The starting design was a 113-residue nanobody directed at the UPF0212 protein FQU85_11945 from Halobacteria, possibly a single domain of it. All structures and outcomes described here were computed, and none rests on a binding measurement. Residues are numbered sequentially along each chain, not by an antibody scheme.

Target: MDRRVVLEAAVPVYDVDTADEAVRIAIAKTGDSLNPDLNYVDIGPATRECPNCGEPENAAFVAADEGLVALELELTVYNVERDEHAARIARSELGRHLADVPLAVLDVADA

Starting design: QVQLQESGGGLVQPGGSLRLSCAASGTDFNFYAMGWYRQAPGKERELVASIFVSVTTLYAESVEGRFTISRDNVKNTLYLQMNSLKPEDTAMYYCRDFESDSWGQGTQVTVSS

Here is the predicted structure of the unmutated complex.
């Protein structure tokens, strides 16, 4: 059975002035770290609900030219029997390439 | 303005455990994004654990399964439980609140036989 796994990554970035810049740099940095071995991983910004208006916004913070960006990473794990096995494989594969980037598994579903 | 103070560091043998605390004080702050960084001598600072986006906890691969980040909103305190410590975990540990751009002064963790 093939499983779709979604993870969140907390990616630090440096020399940034705005949240939009931080998100673009985090995506590029993450893509560079995953290529070519994991070039099939979908990389996108994570969002949060704005506490004042309820509209979605990118989960990125910038202070003193440093930023922290939440990204969503999505990949398919092939030929696994259980969701927990797929999650462990995805976490381990991404963790090896993203050594100093905190990760968490958010979701596992049938692909 | 949020002020942060770390405590709980010390000297410990390999395989041991420590619990770091980061006490937060100030008028108003949001706990959306806080984290623990560490910096070993001659190395760049690295983010090892964070609470980010609605209390999701995230860990660097090097500490996953051994470290646990948590917080107590009544005490305004962030914790890092460190188990199965290795010499490679030796570093100055800092907490950070991203919303207020606040750092603590650091607490030293030394893992040596």
């Amino acid at each position: 059975m093939d499983r779709r796994v979604v993870l969140e990554a907390a990616v630090p970035v440096y020399d940034v002035d705005t949240a939009d810049e931080a998100v673009r740099i985090a995506i590029a940095k993450t893509g560079d770290s995953l290529n070519p071995d994991l070039n099939y991983v979908d990389i996108g910004p994570a969002t949060r609900e704005c506490p004042n208006c309820g509209e979605p916004e990118n989960a990125a913070f910038v202070a003193a030219d440093e930023g922290l960006v939440a990204l969503e990473l999505e990949l398919t794990v092939y030929n696994v029997e259980r969701d927990e096995h797929a999650a462990r494989i995805a976490r381990s594969e991404l963790g090896r390439h993203l050594a100093d980037v905190p990760l968490a598994v958010l979701d596992v579903a049938d692909a | 303005q949020v002020q942060l103070q770390e405590s709980g560091g010390g000297l410990v043998q390999p395989g041991g455990s420590l619990r770091l605390s980061c006490a937060a004080s100030g008028t108003d702050f949001n706990f959306y994004a806080m984290g623990w960084y560490r910096q070993a001598p001659g190395k760049e600072r690295e983010l090892v654990a964070s609470i980010f986006v609605s209390v999701t906890t995230l860990y660097a691969e090097s500490v996953e399964g051994r470290f646990t980040i948590s917080r107590d909103n009544v005490k305004n305190t962030l914790y890092l439980q460190m188990n199965s410590l290795k010499p490679e975990d030796t570093a100055m540990y800092y907490c950070r609140d991203f919303e207020s751009d606040s750092w603590g002064q650091g607490t030293q963790v030394t893992v040596s036989s």

In CDR2, F52 lay against a hydrophobic patch including target F61, L68 and A70, while L58 packed on target E8, A9 and P102 to A104. The backbone of binder Y59 hydrogen-bonded to target R91 and L103. Binder Y32, A33 and F98 gathered around target F61. Salt bridges joined binder R45 and R96 to target E66, binder E61 to target R91, and binder E99 to target R48.

Each variant was built on and compared with the incumbent, the best design up to that point. All mutations were in the binder.

## Variant 1

Y32F/L58E was strongly disfavored by the calculation. Y32 had packed on target R48 and F61, and L58 on the patch around target P102, but the variant could not be placed reliably. A carboxylate on that largely nonpolar patch, near target E8, was a plausible cause, although neither mutation was tested alone.

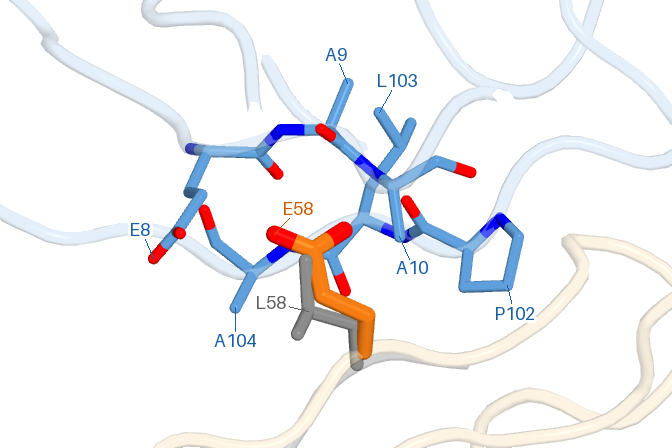
L58E, laid onto the earlier pose, beside target E8 to A10 and P102 to A104, with the old side chain gray, the new one orange and target residues blue. Each close-up shows one of several predicted models, with close polar atoms joined by dashes; a bond that most other predictions lack is treated as absent in the text.

## Variant 2

F98R underperformed badly in silico. The CDR3 phenylalanine had rested on target F61 and L68, and with arginine no dependable pose emerged. These hydrophobic side chains probably made poor partners for a charged group.

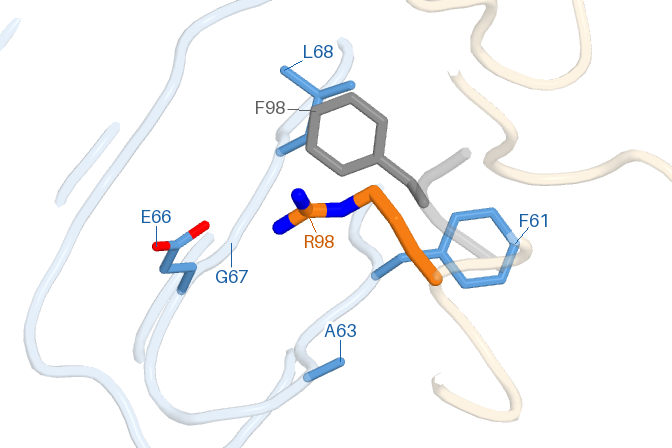
F98R near target F61, A63 and E66 to L68.

## Variant 3

V53L/D101V was expected to be a stronger binder and became the incumbent. V53 had touched target A59, whereas L53 found no steady partner. In CDR3, position 101 moved from target A63 to A64, where valine may have suited the nonpolar surface better than aspartate. Binder F52 lost target A59 and V69, and F98 lost target F61, so the contacts did not readily explain the gain.

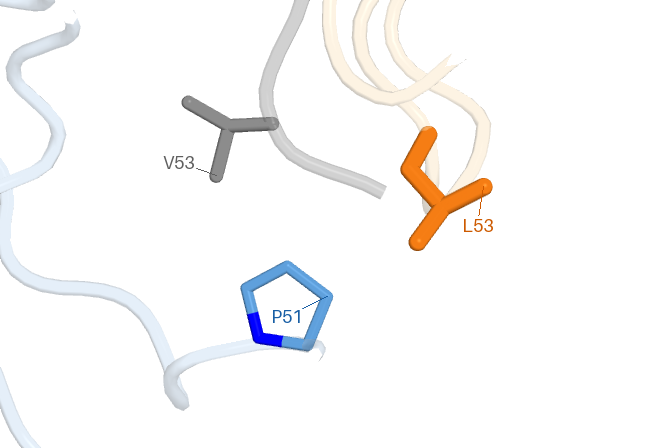
V53L near target P51, with the old binder laid onto the new pose.

## Variant 4

S100T performed about the same in silico and was not kept. Serine and threonine both only grazed target A63, leaving the added methyl group little to do.

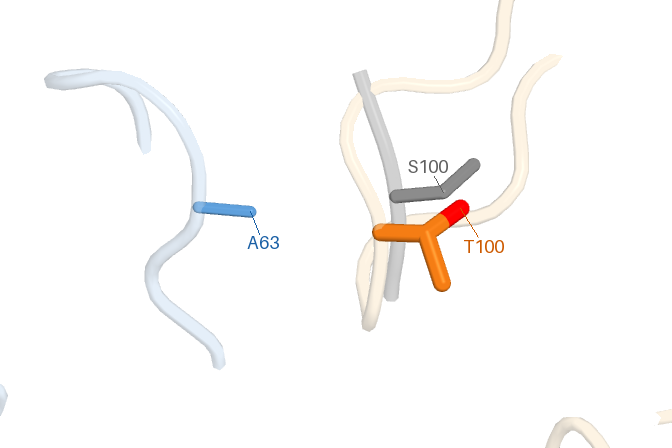
S100T beside target A63.

## Variant 5

Y32N/S100T was favored by the calculation, and both mutations were carried forward. Y32 had by now only brushed target F61, whereas the smaller N32 packed against it. Position 100 kept its marginal contact with target A63. Since S100T alone had been neutral, the gain probably came from the asparagine.

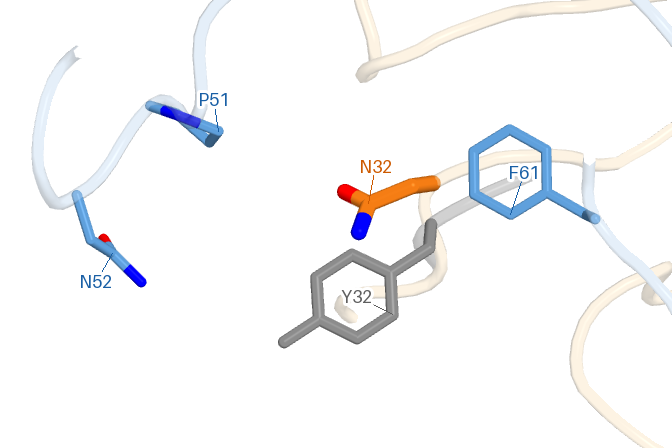
Y32N with target P51, N52 and F61.

## Variant 6

F31G outperformed the incumbent in silico and replaced it. Neither residue at this CDR1 position contacted the target consistently, so contacts offered no explanation. Glycine may have let the loop settle differently, or simply removed an unused hydrophobic ring.

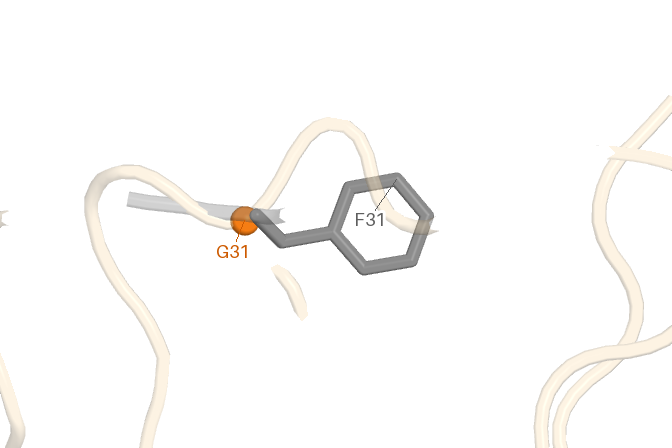
F31G, with no target residue close enough to be drawn.

## Variant 7

A33V/L53V was expected to be a weaker binder. Position 33 still packed on target F61, but V53 scarcely reached target E57, on which L53 had come to rest. Binder F52 lost target F61, despite new contacts from binder S54 to target R48 and V101 to target A63. Either crowding at 33 or shorter reach at 53 could have been responsible.

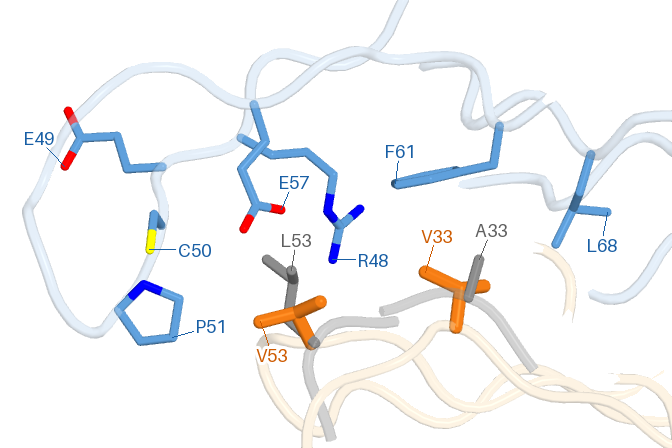
L53V and A33V with target R48 to P51, E57, F61 and L68.

## Variant 8

F52I/L58F was heavily disfavored by the calculation and yielded no trustworthy pose. F52 had spanned target A10, R48, F61, L68 and A70, and L58 had covered the patch around target P102. Both replacements were hydrophobic, which suggested that shape mattered at one or both positions.

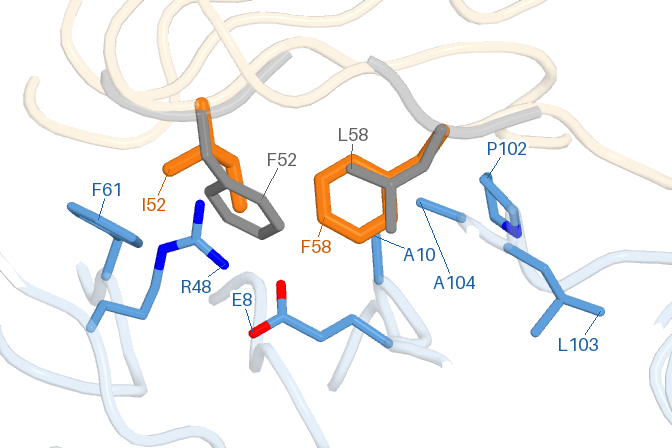
L58F and F52I with target E8, A10, R48, F61 and P102 to A104.

## Variant 9

With A33W/Y59W, the nanobody was expected to be a far weaker binder. Its placement became uncertain, so neither the packing of A33 on target F61 nor the backbone bonds of Y59 could be traced. Tryptophan may have been too large for the space alanine occupied, though a cost at 59 could not be excluded.

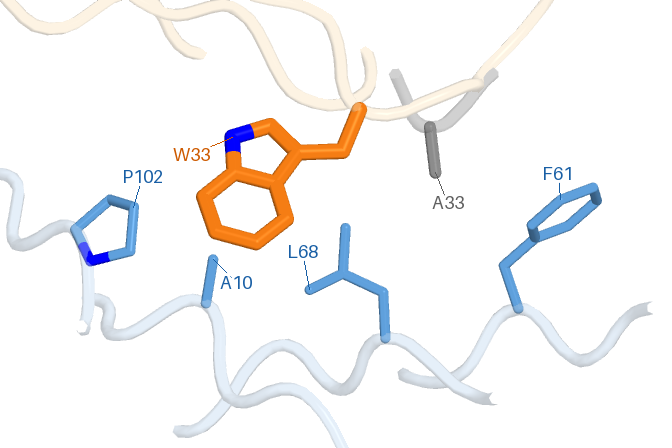
A33W with target A10, F61, L68 and P102.

## Variant 10

L58Y/R96K underperformed by a wide margin in silico. The nanobody took a different pose, in which neither new residue held a steady contact. Both the leucine packing around target P102 and the salt bridge to target E66 were gone, and the loss could not be assigned to either mutation.

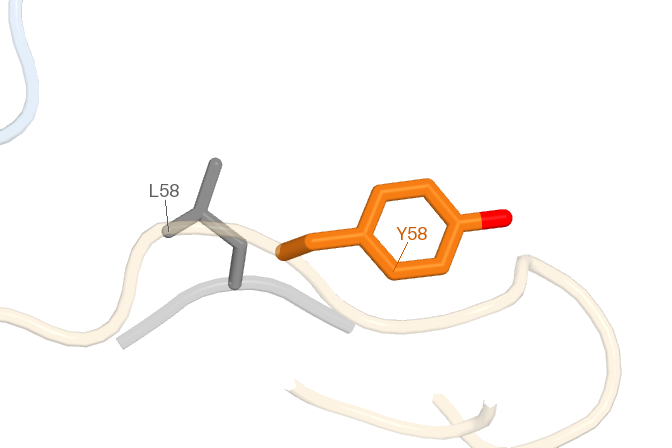
L58Y, with the old binder laid onto the new pose and no target residue close enough to be drawn.

## Variant 11

The calculation strongly disfavored S50G. The CDR2 serine had packed on target P102, and glycine lost that contact. The penalty was large for so small a side chain, so added backbone flexibility near binder F52 may have contributed.

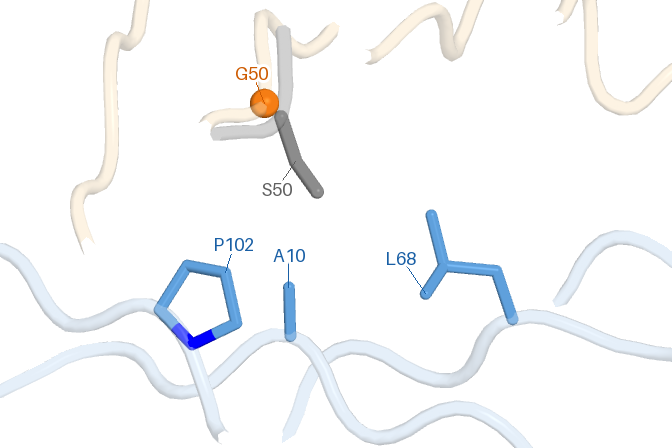
S50G with target A10, L68 and P102.

## Variant 12

T56R/L58P was expected to be a much weaker binder. T56 had only skimmed target E8 and R48, whereas R56 formed a salt bridge with target E8 and packed on target L106. P58 retained target P102 to A104 but traded E8 and A9 for A10. Binder E64 gained a salt bridge with target R91, while S50 and L53 lost their contacts. Proline may have distorted the backbone beside binder Y59, but its effect was not isolated.

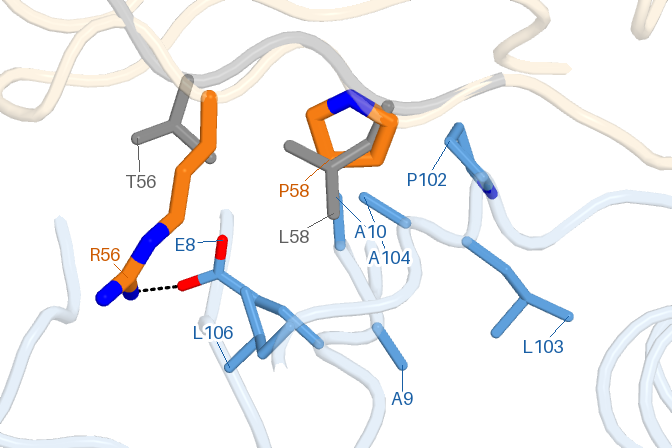
L58P and T56R with target E8 to A10, P102 to A104 and L106.

## Variant 13

L53Y was favored by the calculation and became the incumbent. Leucine had packed only on target E57. Tyrosine kept that contact, reached target F61 and hydrogen-bonded to the backbone of target N58, while binder T56 gained packing and a hydrogen bond with target R48. A long aromatic side chain with a polar tip appeared to suit this junction of loop and strand.

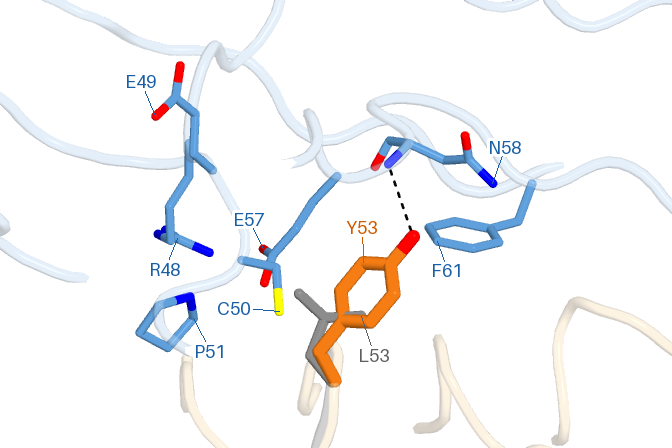
L53Y with target R48 to P51, E57, N58 and F61.

## Variant 14

R96Y underperformed severely in silico. The salt bridge to target E66 became a neutral hydrogen bond, and new packing of binder V101 on target A63 did not compensate. Lost charge pairing, the bulk of the ring, or both may have been responsible.

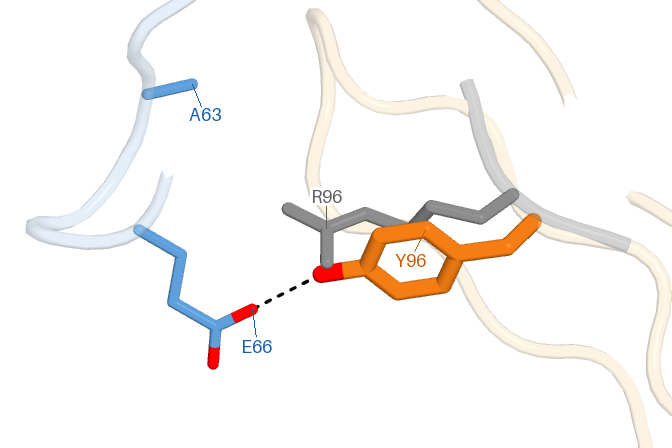
R96Y with target A63 and E66.

## Variant 15

N32Y/T57S was disfavored by the calculation. The restored tyrosine again made only glancing contact with target F61, where asparagine had packed. T57 had grazed target A104, S57 grazed target L103 as well, and binder Y53 picked up target P51. The result agreed with the earlier preference for N32, although T57S may have contributed.

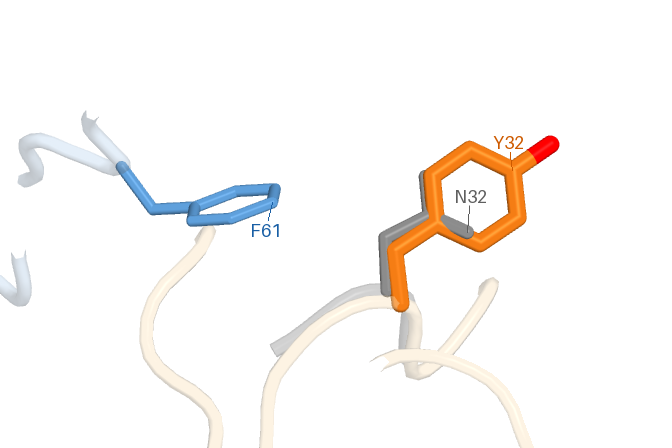
N32Y beside target F61.

## Variant 16

S50V/R96E was expected to be a weaker binder. V50 extended the packing from target P102 to A10 and L68, but E96 replaced the salt bridge with a like charge near target E66. Binder Y53 lost target N58 and F61 while gaining a hydrogen bond to target E57, and T56 lost its bond to target R48. The penalty was smaller than for R96Y, so either valine offset some of it or charge was not the only factor at 96.

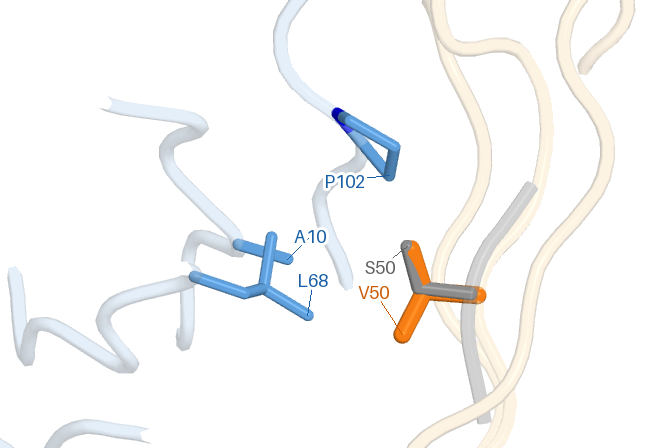
S50V with target A10, L68 and P102.

## Variant 17

Y59F was neither favored nor disfavored by the calculation and was not kept. The hydrogen bonds to target R91 and L103 survived, consistent with their use of the binder backbone rather than the hydroxyl. Binder Y53 gave up its bond to target N58 and gained packing on target C50 and P51.

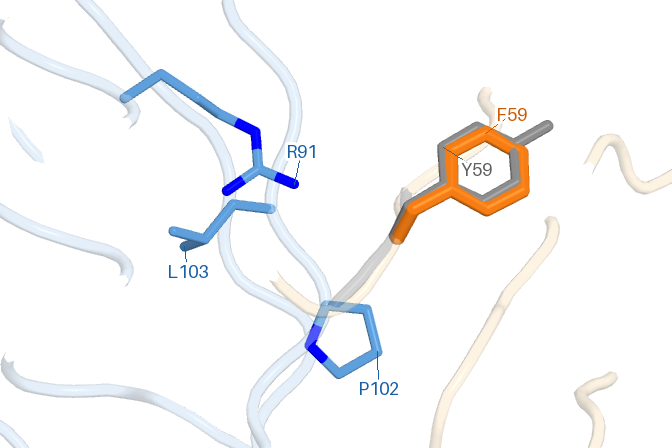
Y59F with target R91, P102 and L103.

## The final design

The best design was variant 13, carrying F31G/Y32N/V53Y/S100T/D101V. It was expected to be a far stronger binder than the starting design, and its interface was predicted with confidence.

Final design: QVQLQESGGGLVQPGGSLRLSCAASGTDFNGNAMGWYRQAPGKERELVASIFYSVTTLYAESVEGRFTISRDNVKNTLYLQMNSLKPEDTAMYYCRDFETVSWGQGTQVTVSS

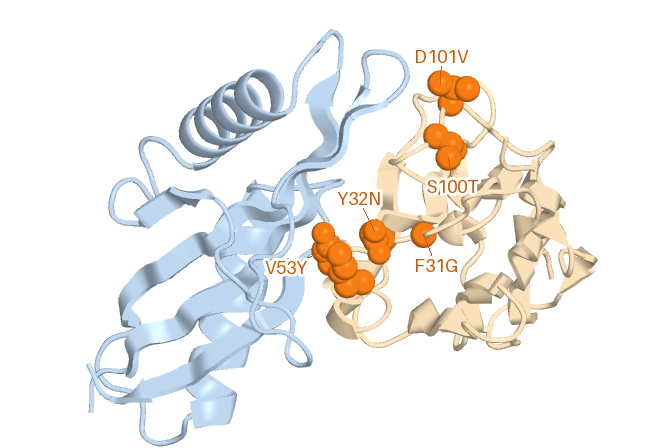
The final complex, with the target pale blue, the binder pale orange and side chains that differ from the start as orange spheres.

## What the target wants

The predictions favored an interface carried by CDR2. Binder F52 covered the hydrophobic strand surface around target F61 and L68, L58 fitted against target P102 to A104, and S50 touched target P102. Position 53 did best with tyrosine, able both to pack and to hydrogen-bond. Position 59 worked through its backbone and accepted tyrosine or phenylalanine. In CDR3, the predictions favored hydrophobic F98 against target L68 and arginine at 96 opposite target E66. In CDR1, they favored the small residues G31, N32 and A33.

The clearest things to avoid were glycine at 50, arginine at 98 and tyrosine at 96, each strongly disfavored alone. Every variant that replaced binder A33, F52 or L58 also fared worse, though always with a second mutation present. Added contacts, even salt bridges, did not guarantee a better prediction when this core was disturbed.